# Reading a minibinder's interface with UDP-glucose 4-epimerase

The starting design is a 66-residue minibinder whose three helices lie against a largely hydrophobic patch of UDP-glucose 4-epimerase from Idiomarinaceae. All structures and binding changes here are computed predictions, not observations.

Target sequence: MDDSRKYVGITGASGFVGRALVHGLMEKNQSVLSFTRHHNEESAVAEYFLDLNDSSFDVSNPLTRVHTLVHCAARAHVMNEDEVDPLDAYLTSNTYPTLRLAEQAAHSGVKRFIYISSIKALGESTTRREALKHDSPLQPEDAYGVSKANAEIGLREIAERTGVEVVIIRPPLVYGPGVKANFASLMGLANRNLPLPLGSLRNRRSFVAINNLVDLIVTCIKMPEAANQTFMVSDDADVSTSELLSAMTRAYGKKPRLLPFPPSILSLGARLLGKRAIADRLLGSLQVDIEHTKNTLGWKPKVNLETVLKEMARDSVV

Starting binder: SDKELEELVRKFFKELAEKNGGDPDILKEFADELLKFIKTFSKEQKEMMKEYLRYMIDYLDKFYNS

Modelled complex:
Amino acid sequence: MDDSRKYVGITGASGFVGRALVHGLMEKNQSVLSFTRHHNEESAVAEYFLDLNDSSFDVSNPLTRVHTLVHCAARAHVMNEDEVDPLDAYLTSNTYPTLRLAEQAAHSGVKRFIYISSIKALGESTTRREALKHDSPLQPEDAYGVSKANAEIGLREIAERTGVEVVIIRPPLVYGPGVKANFASLMGLANRNLPLPLGSLRNRRSFVAINNLVDLIVTCIKMPEAANQTFMVSDDADVSTSELLSAMTRAYGKKPRLLPFPPSILSLGARLLGKRAIADRLLGSLQVDIEHTKNTLGWKPKVNLETVLKEMARDSVV
Amino acid sequence: SDKELEELVRKFFKELAEKNGGDPDILKEFADELLKFIKTFSKEQKEMMKEYLRYMIDYLDKFYNS
């Protein structure tokens, strides 16, 4: 019998990254097996039931048909702020299921386990430090980041013990058509084109277009050089908050109207109102260094911010 | 006019202190420093600043309830 391991397995296929990955793999005629809680009889790909919150889940059997498993599923939102222990909630929903899944994948003969981590495993600011690298120390600043960092540690231990190839990918904020939350809100604000006191920011922030992230994931599925590596990813074109807002407004065909406030005035005002933490995130830097990704894989981003923002602007117009 | 701009700045920070909190004397001092900086704006930039302040004051007046 020919080798029956024809599938790329995916968790989290209903999420932003997972949906885009399924689409990208289908365009390349790759067989996909989606592990999901919600069966969709109209799905274009094979599905298998998986509830990551069920501590007794066992997907060992379908994993015998999978050569590479891409784990995109994760709890990213602080939906349960009222929970007594948010860290325990994130560990239970992100860390432990990830490690349990990776154990089953290794013992079922899956060759490669690709984990979609986050820059938050390393930290949330580079205002006072160098850009974050693949070998930067893990310094998470919130419970979500801790859960991701702990999963990375456990996955490396599993790889060392079992021989499964673990690939860790740490994206910054991912954007593109269908993005929600703060990025979508910022696009709406840019479309209104109100004058804003955000014209002189000099911070540097890394972003990654969904198309570029998917391209890197697909590269990591194919290339032997990805084995047991940790990759930072970005569009390789850091921008200030001012540049981002201007690019968003231009994507709607409008001229930006940003007032040239010194960042120090904005920081002082935010501090006086007790909003320093929020202002630090808006005004601060968060850069990733992708030299290791480029050198190891020969990888380059395929699309730029302007192109993707124009696509997003068209999708929001009737 | 510059007088209208000053009135808008002072109205905004007064309403902000009333609705969001914070030390009103410190916020008034911050508004004074902001006004010194805004005086260096071009005519076009000053008009944009008035538009921004009018929007923010209107937002606060529409019953900010969070």

Binder helices 1 and 2 meet the target's helical stretch from I265 to L273. Helix 2 continues along target loop residues P260–P262, while helix 3 lies over L194–P197 and R257–F261. Throughout, residues numbered above 66 belong to the target and the rest to the binder. Each step makes replacements in the baseline, the best design so far.

## Helices 2 and 3 and their connecting loop

I26 in helix 2 touches L272, while E51 in helix 3 rests on P195 and forms a salt bridge with R257. True or false: I26W with E51F strengthens binding? False; predicted binding weakens. No reliable pose emerges, so added bulk and the removed charge are only suspects.

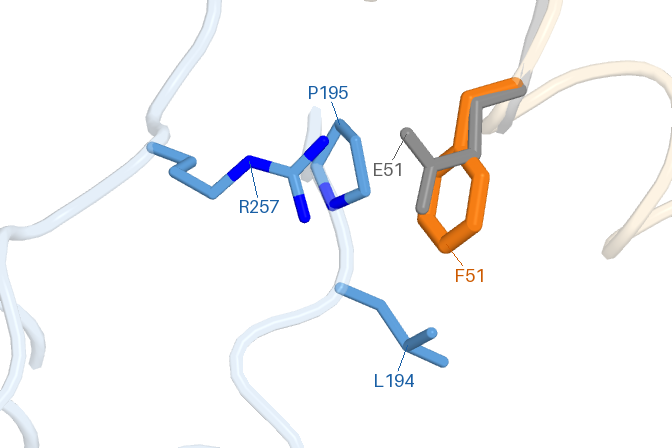
E51F, overlaid on the earlier design's pose near L194, P195 and R257, with the old side chain gray, the new one orange and target residues blue. In every panel, a dashed line is a polar contact in that particular model; the text counts only contacts that most of the models share.

Loop residue F41 lies against L259, P260 and F261, and M48 in helix 3 against P195, R257 and L259. Do F41Y and M48D disrupt association? No, they are predicted to promote it greatly, and this becomes the baseline. Y41 gives up F261 but hydrogen-bonds to the P260 backbone, while D48 forms a salt bridge with R257. Binder N20 also gains a hydrogen bond to the L272 backbone. Well-matched polar groups probably help, though neither replacement can be credited alone.

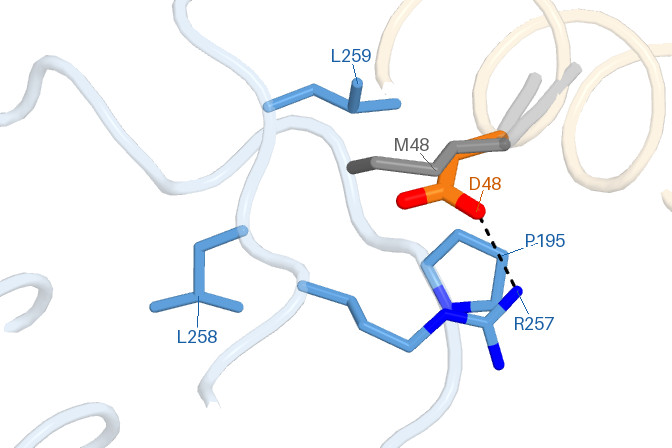
M48D beside target P195, R257, L258 and L259.

In helix 2, L27 now touches L268 and L272, and L34 touches F261 and I265. Is the L27P, L34F variant a poorer binder? Yes, the model rates it poorer. P27 makes no lasting contact, and F34 keeps only F261. Proline, lacking a backbone amide hydrogen, may also distort the helix.

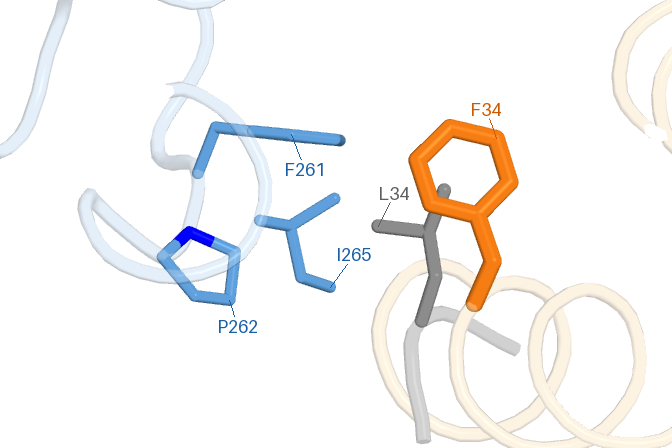
L34F with target F261, P262 and I265.

## Contacts along the target's loops and helical stretch

L16 in helix 1 sits against L272 and L273, and M49 in helix 3 spans L259 and F261. If L16P and M49I are introduced, is binding predicted to drop? Yes, it is. P16 retains only L273, I49 only L259, and N20 loses its hold on L272. Helix distortion and shorter reach are both plausible causes.

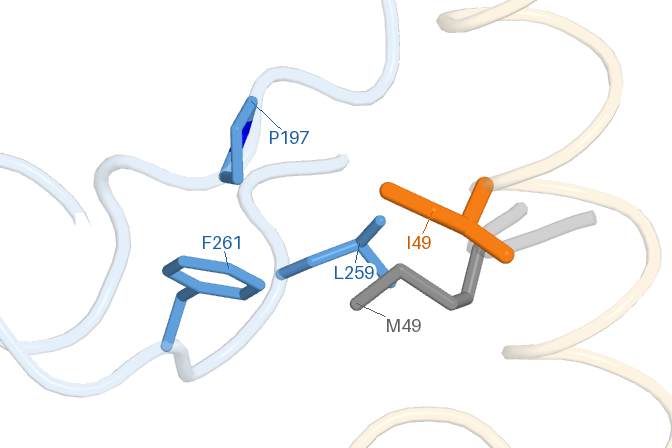
M49I near target P197, L259 and F261.

The next step pairs M49I with E51M, altering the residues that meet L259 and F261, and P195 and R257, respectively. Is it worth synthesizing for tighter binding? No, it is expected to bind far worse. I49 keeps only F261, and M51 has no stable partner. D48 also loses its salt bridge, suggesting that the two acids may support each other at R257.

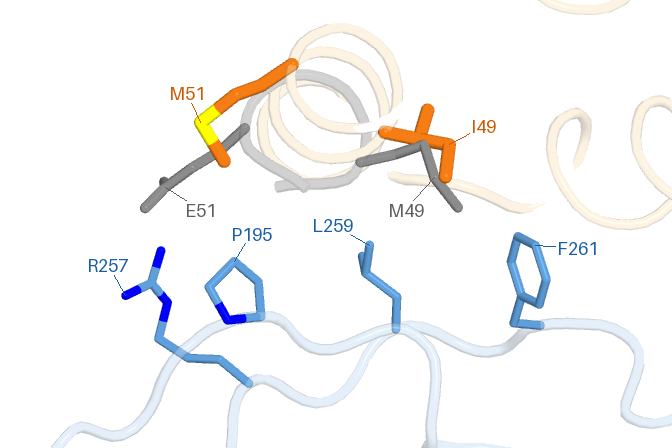
M49I and E51M with target P195, R257, L259 and F261.

L34 contacts F261 and I265, while Y41 contacts L259 and hydrogen-bonds to P260. Compared with the baseline, do L34F and Y41F improve binding? No, predicted binding declines sharply. F34 again misses I265, and F41 touches P260 and F261 but has no hydroxyl to offer the backbone. That missing bond may account for part of the decline.

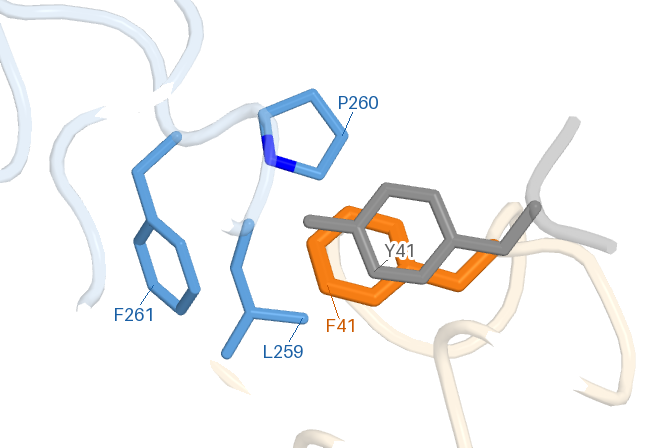
Y41F beside target L259, P260 and F261.

N20 in helix 1 touches L272 and hydrogen-bonds to its backbone, while Y52 in helix 3 covers L196 and P197. True or false: N20T with Y52F strengthens binding? True; predicted binding improves, and both are carried forward. T20 still touches L272 without the hydrogen bond, and F52 keeps P197. Binder Y64, near the chain's end, now meets L273 and hydrogen-bonds to its backbone, which may outweigh those losses.

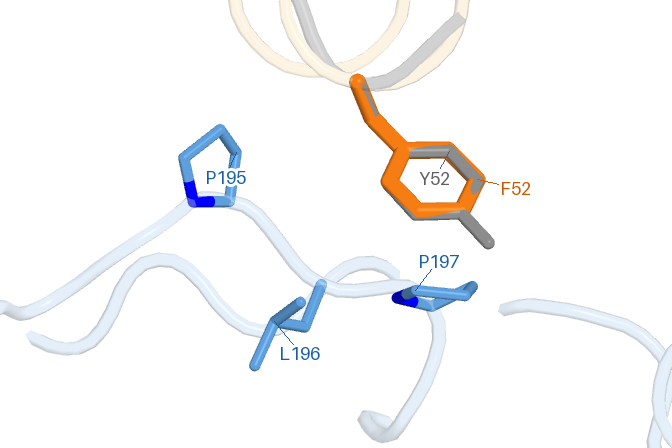
Y52F with target P195, L196 and P197.

## Around the target's 257–262 loop

F37 in helix 2 covers P260, F261 and P262, and Q45 in helix 3 touches L259. Do F37H and Q45V disrupt association? Yes, severely, according to the prediction. H37 retains only P262, V45 shifts to P260, and both Y41 and D48 lose L259. A smaller, more polar ring probably suits this nonpolar surface less well.

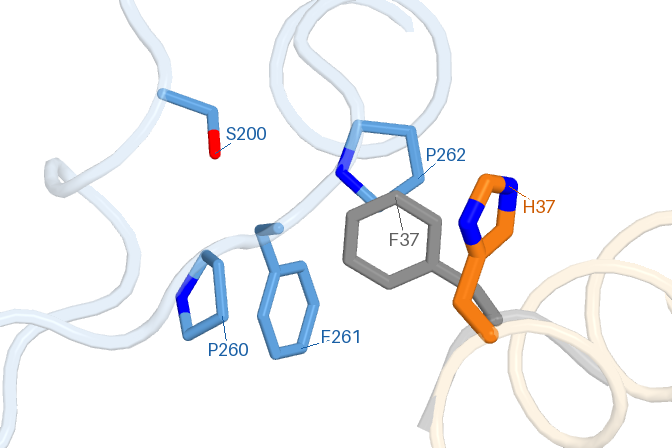
F37H near target S200, P260, F261 and P262.

F37I changes that same ring over P260–P262, while D48V replaces the acid that touches P195 and L259 and pairs with R257. Is this variant a poorer binder? Yes, it is modelled as far poorer. I37 misses F261, V48 keeps only P195, and E51 loses its salt bridge too. Once more, removing one acid accompanies the other's release from R257, although the change at 37 may contribute.

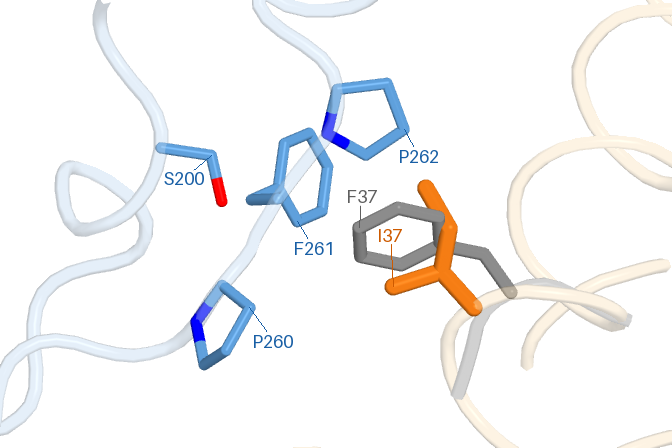
F37I near target S200, P260, F261 and P262.

Y41 holds L259 and P260, and F52 rests on P197. With Y41L and F52I, is binding predicted to drop? Yes, steeply. L41 has no consistent contact, and F37 loses F261. I52 reaches P195, L196, P197 and L259, but this wider contact apparently cannot make up for the loosening around 41.

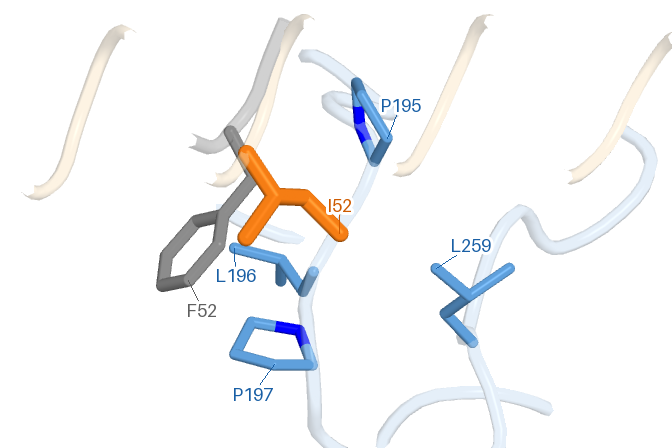
F52I among target P195, L196, P197 and L259.

## The interface's rim and center

In helix 3, E44 only grazes K255, and L60 just brushes L273. Is the E44L, L60A variant worth making for tighter binding? No, it is predicted to bind far worse. The model finds no dependable pose, and such faint contacts do not explain why. L60 might support the binder's own fold.

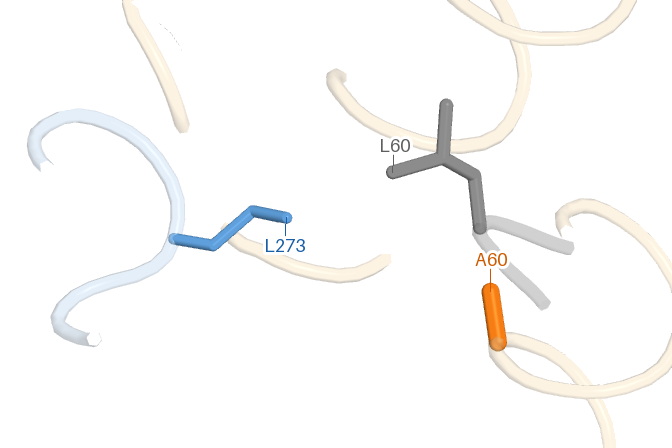
L60A beside target L273.

L16 contacts L272 and L273, and Y64 touches L273 and hydrogen-bonds to its backbone. Do L16F and Y64F improve on the baseline? No, computed binding declines. F16 adds G269, but T20 loses L272, and F64 stays against L273 without the hydrogen bond. Crowding or the missing hydroxyl could be responsible.

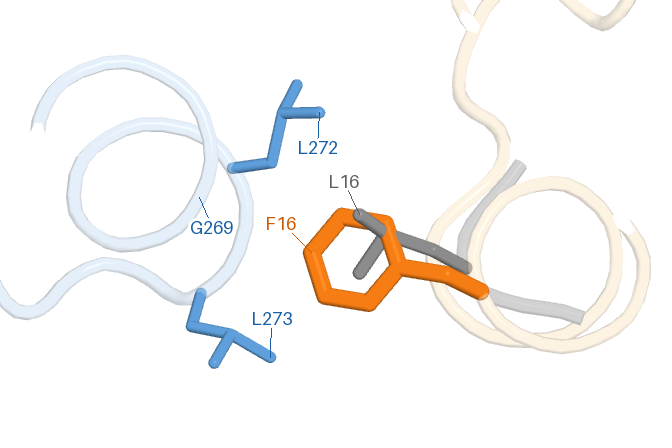
L16F with target G269, L272 and L273.

L27 lies against L268 and L272, while E51 meets P195 and R257. True or false: L27R with E51D strengthens binding? False; the prediction is weaker binding. Neither new side chain keeps a steady contact. Arginine is a poor match for leucines, and aspartate, despite keeping the charge, is probably too short to reach R257 from here.

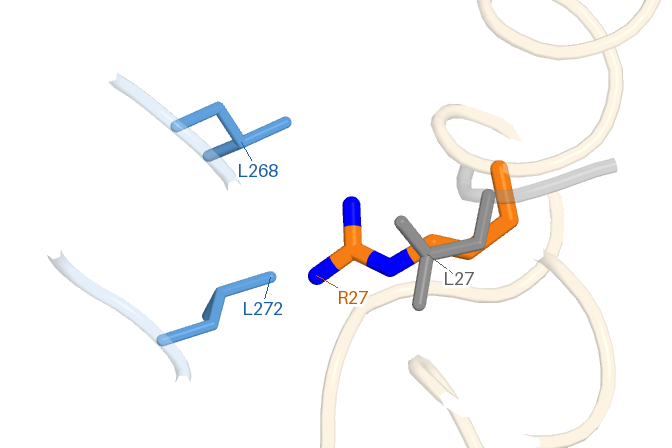
L27R near target L268 and L272.

Y41 touches L259 and hydrogen-bonds to P260, and Q45 also touches L259. Do Y41F and Q45Y disrupt association? Yes, the predicted disruption is large. No trustworthy pose is found, so the cause is uncertain, though the result fits the earlier declines when Y41 is replaced.

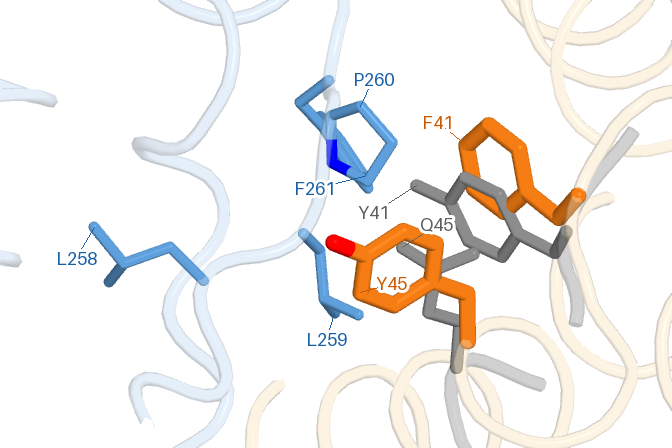
Y41F and Q45Y with target L258, L259, P260 and F261.

## What this target favors

The best design carries N20T, F41Y, M48D and Y52F. It has a confidently modelled interface and is predicted to bind far better than the start.

Final binder: SDKELEELVRKFFKELAEKTGGDPDILKEFADELLKFIKTYSKEQKEDMKEFLRYMIDYLDKFYNS

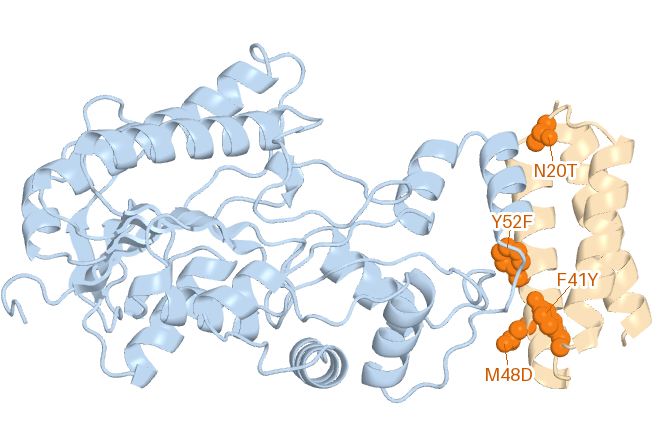
The whole final complex, with the target pale blue, the binder pale orange and side chains that differ from the start as orange spheres.

Because replacements come in pairs, preferences at single positions remain inferences. The predictions favor hydrophobic cover for the target's I265–L273 stretch, supplied by binder F13, L16, L27 and F30, with T20 alongside. They favor L34, F37 and M49 around target F261, and F52 on target P197.

The favored polar groups have specific partners. Binder Y41 and Y64 hydrogen-bond to the target backbone at P260 and L273, while aspartate at 48 and the longer glutamate at 51 pair with target R257.

The predictions argue against removing those hydroxyls or acids, shrinking F37, enlarging L34, shortening M49, putting proline in the helices or placing charge at 27. Even binder E44 and L60, which hardly meet the target, appear best left alone.